# Editing a helical minibinder against IorA

The starting design is a 75-residue minibinder that lays its first two helices against IorA, the alpha subunit of isoquinoline 1-oxidoreductase. The structures and the effect of each sequence change are inferred from a model's predictions, not measured.

Target sequence: MAIDIEVNGRIRRVDADPETPLLWVIREELGLTGTKYGCGIAQCGACTVHLDGETRRSCSTPVAAAVGHRVTTIEGLASPTAKAVQQAWIALDVVQCGYCQSGQIMSAVALLERLPRPSDEDIDLAMAGNICRCATYQRIRAAIHVAARQLS

Starting binder: GYREMIRQQIKIYRLMDKFLKIAYRLLKKAKNKEARRRVFELVKISFARIFYAENVEEAKRIVRESIREIREIVA

Co-folded model of the target and the binder:
């Protein structure tokens, strides 16, 4: 079935069952492999993308649900907020194994877009759905504060 | 140690990437909606099992088992 979805500012036509997880389409049809498959049951957050600027678990979102909306993956992050977050991740050497980090970054960017000066509690609530098996949480919190300060 | 834990996690994550690629290719061979639904459900369960596997060898076993089952569904 031919489905048109907007991903990273471009309309993409894919031939997929409407119930196909958006994550599978992003990775296997579009070749955008920066979004990772983790638990597959919406618990770990590795698959986080933006749908109309809001975080969404792409592993449990049917591709049909993206029709008429704007999907942004890690590859498409271009805002000043996104740049500041990614620069802070680099500056604080947050990445270890790297697998969870695209989802972490997507959640951090969405947080800072809506709340430019988040408290530690704001960060903890926004990031609660993103599990890191490499124990980078303290660096992630610090990096979000660094990014927030840079943007102010 | 920590470095060995990181190396094992990287290997498991590489298996997950390969598994999705194979599973999606096989999904395209499903002959009807019920077969596709069964593949979707199986892949979801398999990913959870791989993600929480204790070691690389367990993850490999789960991947092999899951691929065999998907092939049976789409046969």
């Amino acid at each position: 079935m031919a489905i048109d979805i907007e991903v990273n500012g471009r309309i993409r036509r894919v031939d997929a069952d409407p119930e196909t997880p958006l994550l599978w389409v992003i990775r296997e049809e579009l070749g955008l492999t920066g979004t990772k498959y983790g638990c597959g049951i919406a618990q770990c957050g590795a698959c986080t993308v933006h749908l109309d600027g809001e975080t969404r678990r792409s592993c449990s979102t049917p591709v049909a649900a993206a029709v008429g909306h704007r999907v942004t993956t890690i590859e498409g992050l271009a805002s000043p907020t996104a740049k500041a977050v990614q620069q802070a991740w680099i500056a604080l050497d947050v990445v270890q194994c790297g697998y969870c980090q695209s989802g972490q970054i997507m959640s951090a960017v969405a947080l800072l877009e809506r709340l430019p000066r988040p408290s530690d509690e704001d960060i903890d609530l926004a990031m609660a759905g993103n599990i890191c098996r490499c124990a980078t949480y303290q660096r992630i919190r610090a990096a979000i504060h660094v990014a927030a300060r840079q943007l102010s | 140690g920590y470095r060995e834990m990181i190396r094992q996690q990287i290997k498991i994550y590489r298996l997950m990437d390969k598994f999705l690629k194979i599973a999606y290719r096989l999904l395209k061979k499903a002959k009807n909606k019920e077969a596709r639904r069964r593949v979707f459900e199986l892949v979801k369960i398999s990913f959870a099992r791989i993600f929480y596997a204790e070691n690389v060898e367990e993850a490999k076993r789960i991947v092999r088992e899951s691929i065999r089952e998907i092939r049976e569904i789409v046969a």

Binder helix 1 runs from the target's loop residues Cys97, Tyr99 and Arg133 to its helical patch of Trp24, Arg27, Glu28 and Glu29. Helix 2 returns past the target's acidic Asp17 and Glu19, over Trp24 and along the loop containing Tyr37. Each step edits the working design, meaning the best so far.

## Step 1: Asp17Lys/Phe51Ile

Asp17Lys/Phe51Ile is predicted to weaken binding greatly. Binder Asp17 originally pairs with target Arg27, while binder Phe51 rests against target Gly38, Cys39, Cys44 and Arg133. Lysine could repel the arginine and isoleucine could fit poorly, but the model cannot place this variant reliably, so both explanations are tentative. The starting design stays.

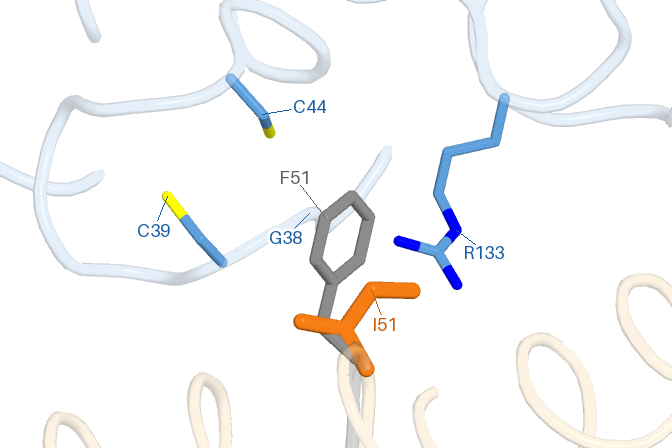
Phe51Ile near target Gly38, Cys39, Cys44 and Arg133, with the old side chain gray, the new one orange and target residues blue. The close-ups each come from a single predicted structure, whose polar contacts are dashed; only those that persist from model to model count as bonds in the text.

## Step 2: Asp17Thr/Lys44Phe

Asp17Thr/Lys44Phe is computed to be unfavorable and is dropped. Threonine gives up the salt bridge to target Arg27 and the hydrogen bond to target Tyr99. On helix 2, binder position 44 switches from target Ile41 to Pro21 and Trp24. Either the lost charge or the added ring could be responsible.

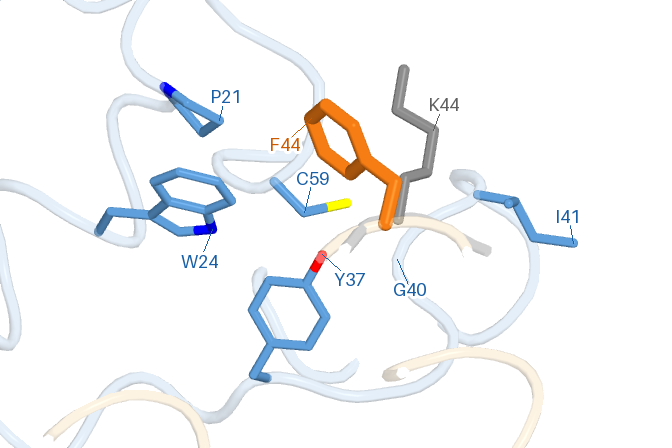
Lys44Phe with target Pro21, Trp24, Tyr37 and Ile41.

## Step 3: Tyr2Lys/Ile6Val/Phe51Tyr

Tyr2Lys/Ile6Val/Phe51Tyr leaves predicted binding about the same and is not kept. The start of helix 1 loosens its hold on target Cys134, while binder Tyr51 reproduces the phenylalanine's contacts. The Cys134 interactions therefore look dispensable.

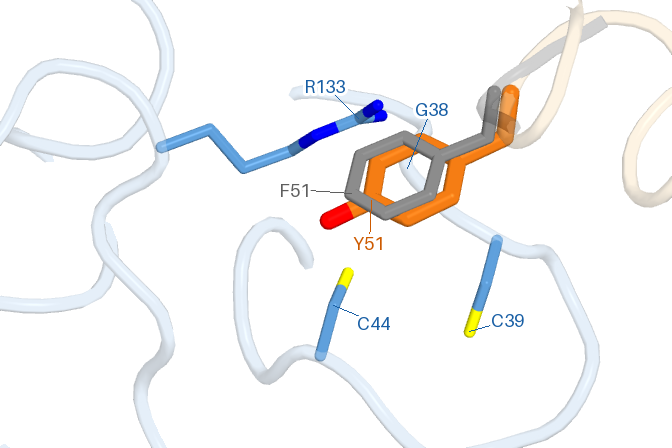
Phe51Tyr beside target Gly38, Cys39, Cys44 and Arg133.

## Step 4: Lys33His/Val43Tyr/Ala48Trp

With Lys33His/Val43Tyr/Ala48Trp, the design is much less likely to bind, by the model. Helix 2 loses its salt bridge to target Glu19 and its backbone hydrogen bond to target Cys39. Both aromatic replacements at 43 and 48 reach the target, yet helix 1 sheds contacts, suggesting that their bulk disturbs how the binder sits. The edits are discarded.

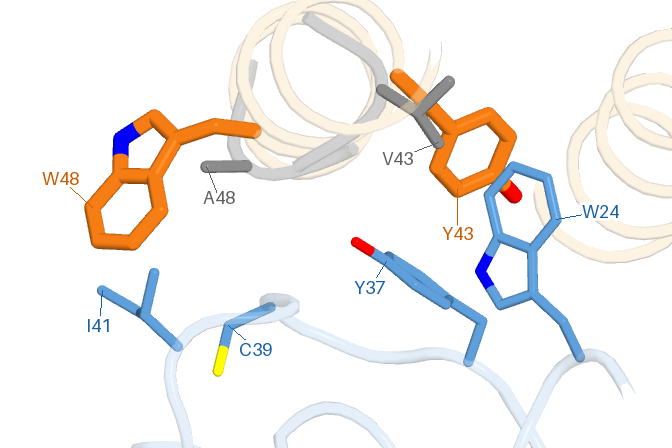
Val43Tyr/Ala48Trp with target Trp24, Tyr37, Cys39 and Ile41.

## Step 5: Phe51Trp/Tyr52Trp

Phe51Trp/Tyr52Trp is computed to be roughly neutral, so the starting design remains. Binder Trp51 keeps the same partners, Trp52 only grazes target Arg133, and binder Ala48 loses its backbone hydrogen bond. Larger rings seem to fit this part of helix 2 without adding anything.

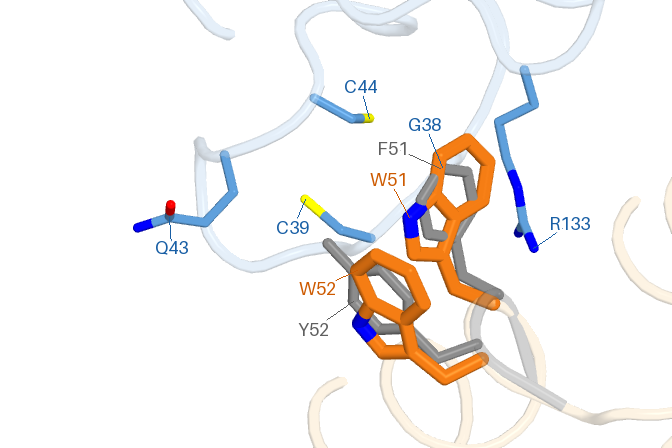
Phe51Trp/Tyr52Trp near target Cys39, Gln43, Cys44 and Arg133.

## Step 6: Tyr13Asn

Tyr13Asn is predicted to strengthen binding and enters the working design. The smaller helix 1 residue still meets target Tyr99 but leaves Cys97. Binder Gln9 now reaches that cysteine, binder Met16 reaches Tyr99, and binder Asp17 adds a salt bridge to target Lys36. The old ring may have held its neighbors away from the surface.

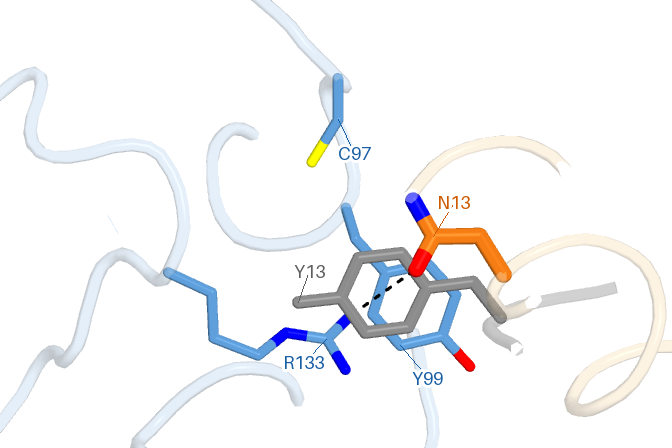
Tyr13Asn with target Cys97, Tyr99 and Arg133.

## Step 7: Ile6Gln/Gln9Ile/Arg36Asp

Ile6Gln/Gln9Ile/Arg36Asp is predicted to destabilize the complex and is set aside. Binder Ile9 gains contact with target Arg133 and Cys134, but binder Gln6 hardly reaches target Gln96 and Cys97. On helix 2, Asp36 replaces a salt bridge to target Asp17 with neighboring negative charges, a plausible cost.

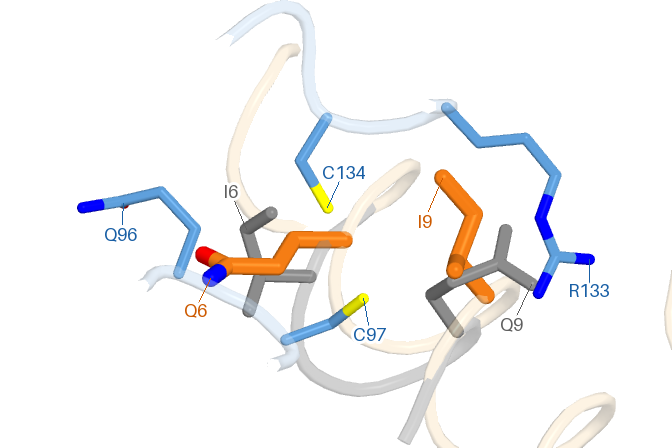
Ile6Gln/Gln9Ile beside target Gln96, Cys97, Arg133 and Cys134.

## Step 8: Lys28Asn/Arg36Asp/Val39Phe

By the model, Lys28Asn/Arg36Asp/Val39Phe makes the design less likely to bind. Salt bridges to target Glu29 and Asp17 disappear, and binder Asp36 again faces an acid. Binder Phe39 settles against target Trp24, apparently too little compensation. The working design is unchanged.

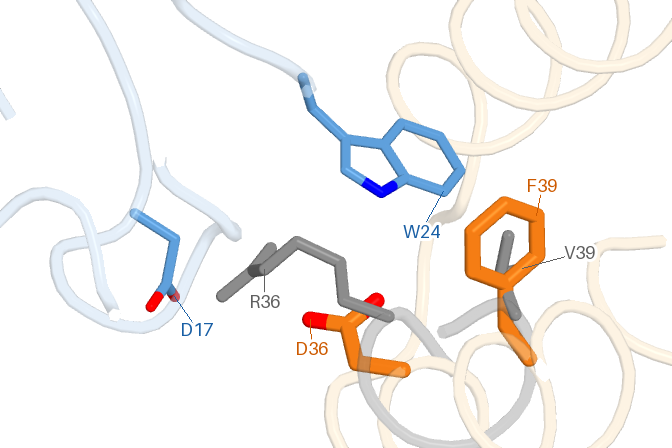
Arg36Asp/Val39Phe with target Asp17 and Trp24.

## Step 9: Lys28Leu/Val43Leu

Lys28Leu/Val43Leu is computed to be unfavorable and is not retained. Binder Leu28 cannot pair with target Glu29, and binder Leu43 keeps target Trp24 but loses Tyr37. Both positions have appeared in earlier setbacks, though neither has been changed alone.

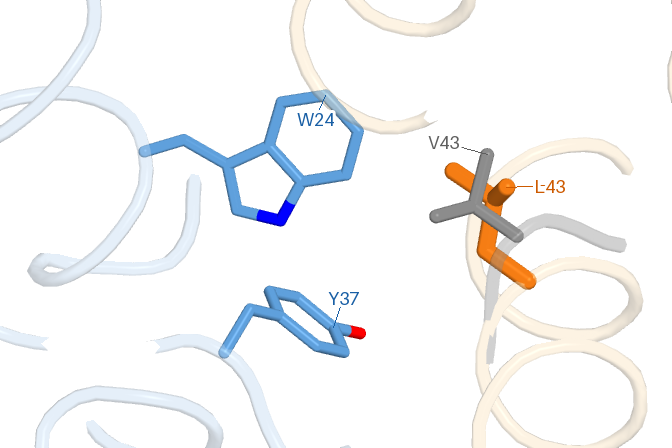
Val43Leu near target Trp24 and Tyr37.

## Step 10: Gln9Arg/Lys44Ser

Gln9Arg/Lys44Ser is predicted to stabilize the complex, and both edits carry forward. Binder Arg9 lies against target Arg133 despite their shared charge. Binder Ser44 hydrogen-bonds to the backbone of target Gly40, while binder Ala48 takes over contact with target Ile41. A short side chain may let helix 2 fit this loop more closely.

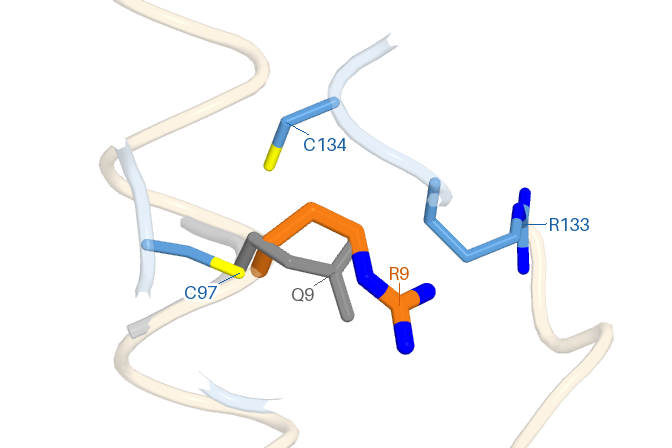
Gln9Arg with target Cys97, Arg133 and Cys134.

## Step 11: Leu20Ser/Lys21Ala/Leu27Trp

The Leu20Ser/Lys21Ala/Leu27Trp variant is more likely to bind, by the model, and becomes the working design. On helix 1, Ser20 replaces nonpolar contact with hydrogen bonds to target Trp24, Arg27 and Glu28, and the Ala21 backbone also bonds to that glutamate. Binder Trp27 extends beyond target Trp24 to Thr20 and Pro21. The combination plausibly works by putting a polar group among charges and a broad ring against proline and tryptophan.

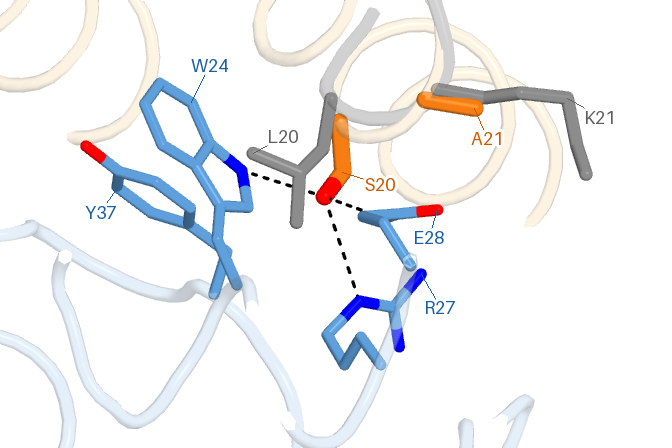
Leu20Ser/Lys21Ala beside target Trp24, Arg27, Glu28 and Tyr37.

## Step 12: Ile6Val/Ser20Gln/Ser44Phe/Tyr52Gln

Ile6Val/Ser20Gln/Ser44Phe/Tyr52Gln is predicted to weaken binding sharply and is rejected. Binder Phe44 forfeits hydrogen bonds to target Tyr37 and Gly40, Gln20 loses the bond to target Glu28, and Gln52 largely leaves target Arg133. Binder Val6 stays in contact. Added bulk at 20 and 44 is a reasonable suspect, though the effects cannot be separated.

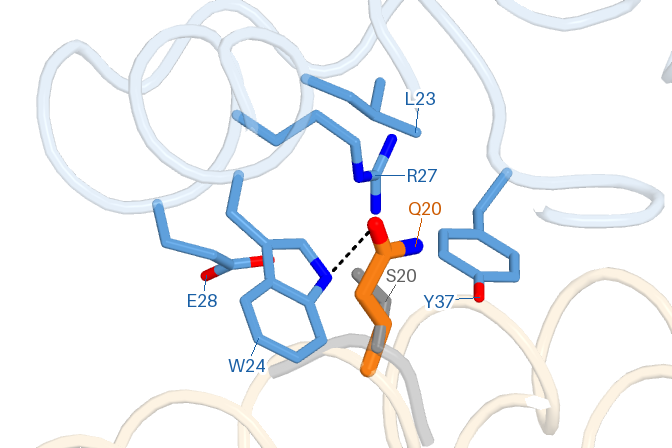
Ser20Gln with target Trp24, Arg27, Glu28 and Tyr37.

## Step 13: Trp27Tyr/Ser44Ala

Trp27Tyr/Ser44Ala makes little computed difference and is not adopted. Binder Tyr27 still covers target Thr20 and Trp24. Binder Ala44 loses the serine's hydrogen bonds, which suggests that small size matters more there than the hydroxyl, although contacts regained elsewhere may compensate.

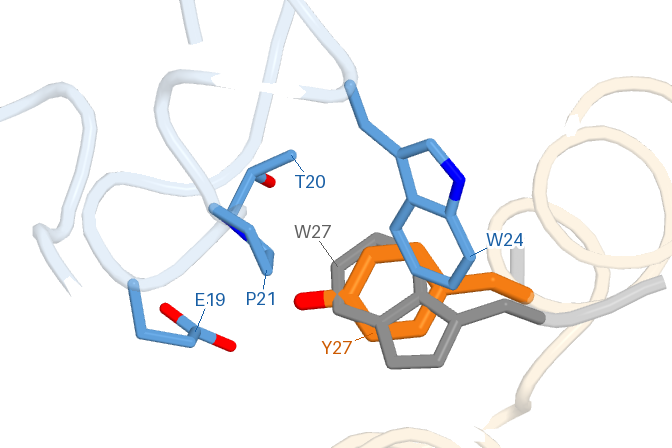
Trp27Tyr near target Glu19, Thr20, Pro21 and Trp24.

## Step 14: Lys33Ser/Phe47Met/Phe51Met/Arg64Ala

Lys33Ser/Phe47Met/Phe51Met/Arg64Ala is computed to be favorable, and the whole set is kept. Binder Ser33 meets target Glu19 through a hydrogen bond in place of a salt bridge. Binder Met47 retains target Tyr37, and Met51 trades target Ile131 for Tyr99 while holding Arg133. Position 64, on helix 3, has no lasting target contact before or after. Flexible methionines may follow these loops better, but no single edit can take the credit.

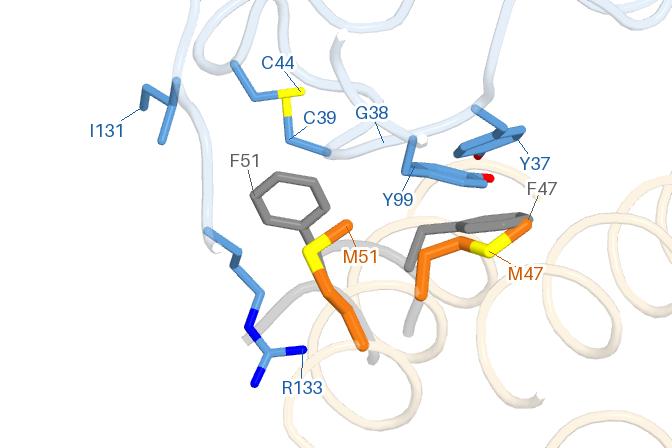
Phe47Met/Phe51Met with target Tyr37, Tyr99, Ile131 and Arg133.

## Step 15: Tyr2Ser/Met16Phe/Tyr24Arg

Tyr2Ser/Met16Phe/Tyr24Arg is predicted to destabilize the complex severely and is abandoned. In the working design, binder Tyr2 bonds to target Gln96, Met16 touches target Tyr99, and Tyr24 spans target Thr20, Trp24, Glu28 and Glu29. Losing that broad aromatic contact could be costly, but the variant has no dependable modelled arrangement to inspect.

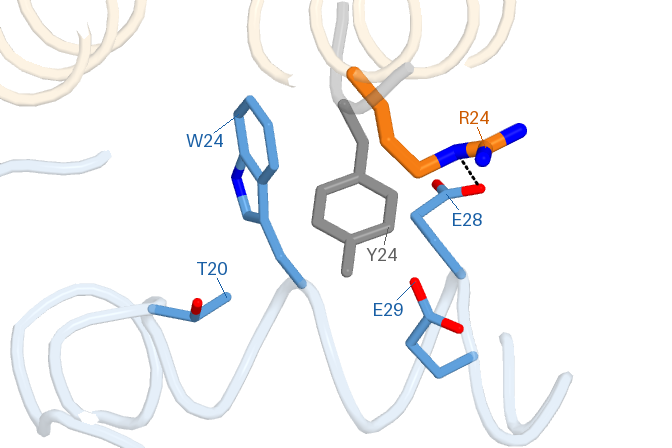
Tyr24Arg beside target Thr20, Trp24, Glu28 and Glu29.

## Step 16: Ser44Leu

Ser44Leu alone is predicted to weaken binding, so serine stays. Leucine exchanges the hydrogen bond to target Tyr37 for contact with Gly40 and Ile41, and binder Arg9, Asn13 and Ser20 lose hydrogen bonds on the other helix. Since alanine appears tolerated, size is the likelier problem.

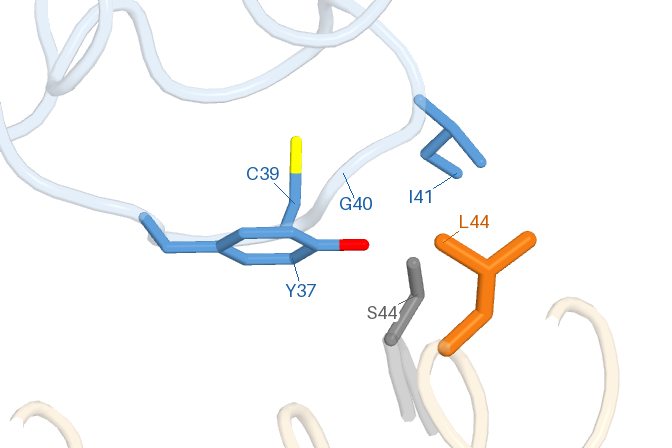
Ser44Leu with target Tyr37, Cys39, Gly40 and Ile41.

## Step 17: Ala23Ser/Phe40Lys

With Ala23Ser/Phe40Lys, the design is about as likely to bind, by the model, and neither edit is kept. Binder Ser23 eases off target Trp24. Binder Lys40 still lies along target Pro21, Trp24 and Tyr37 and hydrogen-bonds to the Gly40 and Cys59 backbones. Its hydrocarbon stem seems able to stand in for much of the ring.

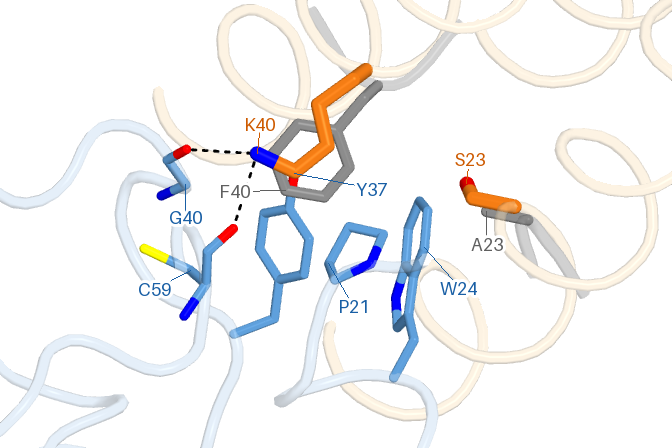
Ala23Ser/Phe40Lys near target Pro21, Trp24, Tyr37, Gly40 and Cys59.

## Step 18: Arg9Gln/Ser20Asp/Glu41Ala

Arg9Gln/Ser20Asp/Glu41Ala is computed to be about neutral and is left out. Binder Asp20 gains a salt bridge to target Arg27 but sits near Glu28. Binder Gln9 sheds both a hydrogen bond and a like-charge pairing with target Arg133. These gains and losses may cancel, and binder position 41 stays off the interface.

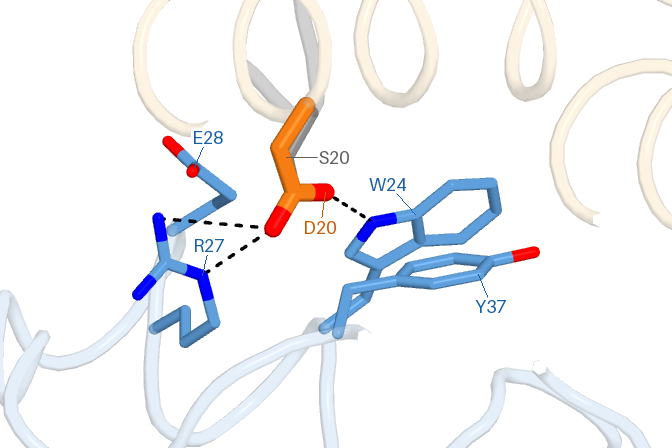
Ser20Asp with target Trp24, Arg27, Glu28 and Tyr37.

## Step 19: Ile45Val

Ile45Val leaves predicted binding essentially unchanged and is not carried forward. That fits a helix 2 position where neither side chain consistently reaches the target.

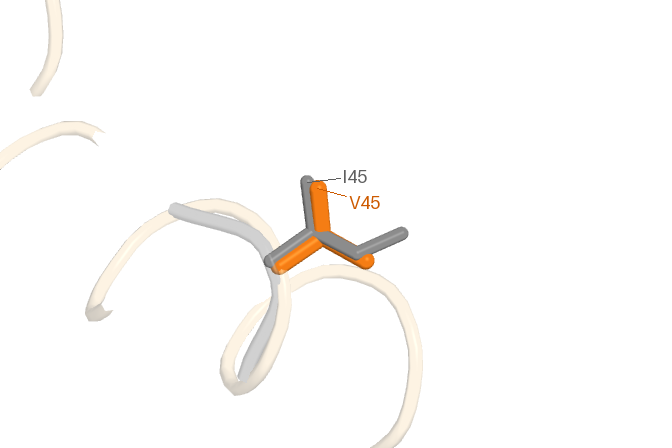
Ile45Val, with no target residue near enough to draw.

## The final design

The best design comes from step 14 and is far more likely to bind than the start, by the model, with a confidently predicted interface. It carries Gln9Arg/Tyr13Asn/Leu20Ser/Lys21Ala/Leu27Trp/Lys33Ser/Lys44Ser/Phe47Met/Phe51Met/Arg64Ala.

Final binder: GYREMIRQRIKINRLMDKFSAIAYRLWKKAKNSEARRRVFELVSISMARIMYAENVEEAKRIVAESIREIREIVA

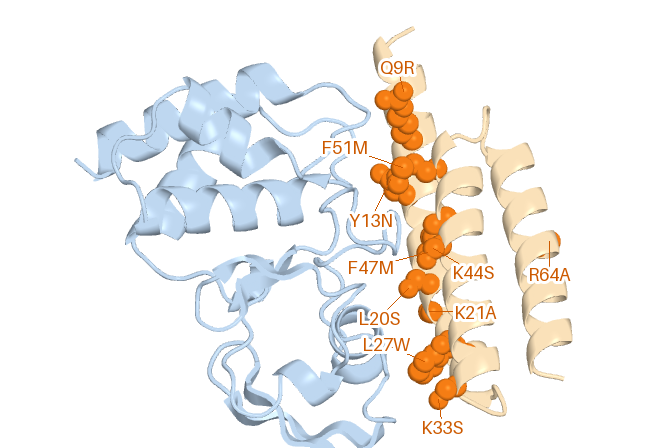
The final complex, with the target pale blue, the binder pale orange and side chains that differ from the start as orange spheres.

## What IorA wants from a binder

The predictions favor covering target Trp24 and Tyr37 with aromatics at binder positions 24 and 27, a compact valine at 43, and nonpolar surface at 40 and 47. Lysine can apparently supply that surface at 40. Binder position 51, against target Arg133, accepts methionine or an aromatic ring.

Between those contacts, they favor modest side chains: asparagine at binder 13 beside target Tyr99, a short polar residue at 20, and serine or possibly alanine at 44. The evidence is cleanest at 13 and 44, where single edits isolate the effect.

They also favor complementary charges, with binder Asp17 facing target Arg27 and Lys36, binder Lys28 facing target Glu29, and binder Arg36 facing target Asp17 and Glu19. Every variant that removes one of these binder charges fares worse, though always alongside other edits. By the model, the things to avoid are losing or reversing those charges, putting bulk at 44 and, less certainly, placing large rings at 43 and 48.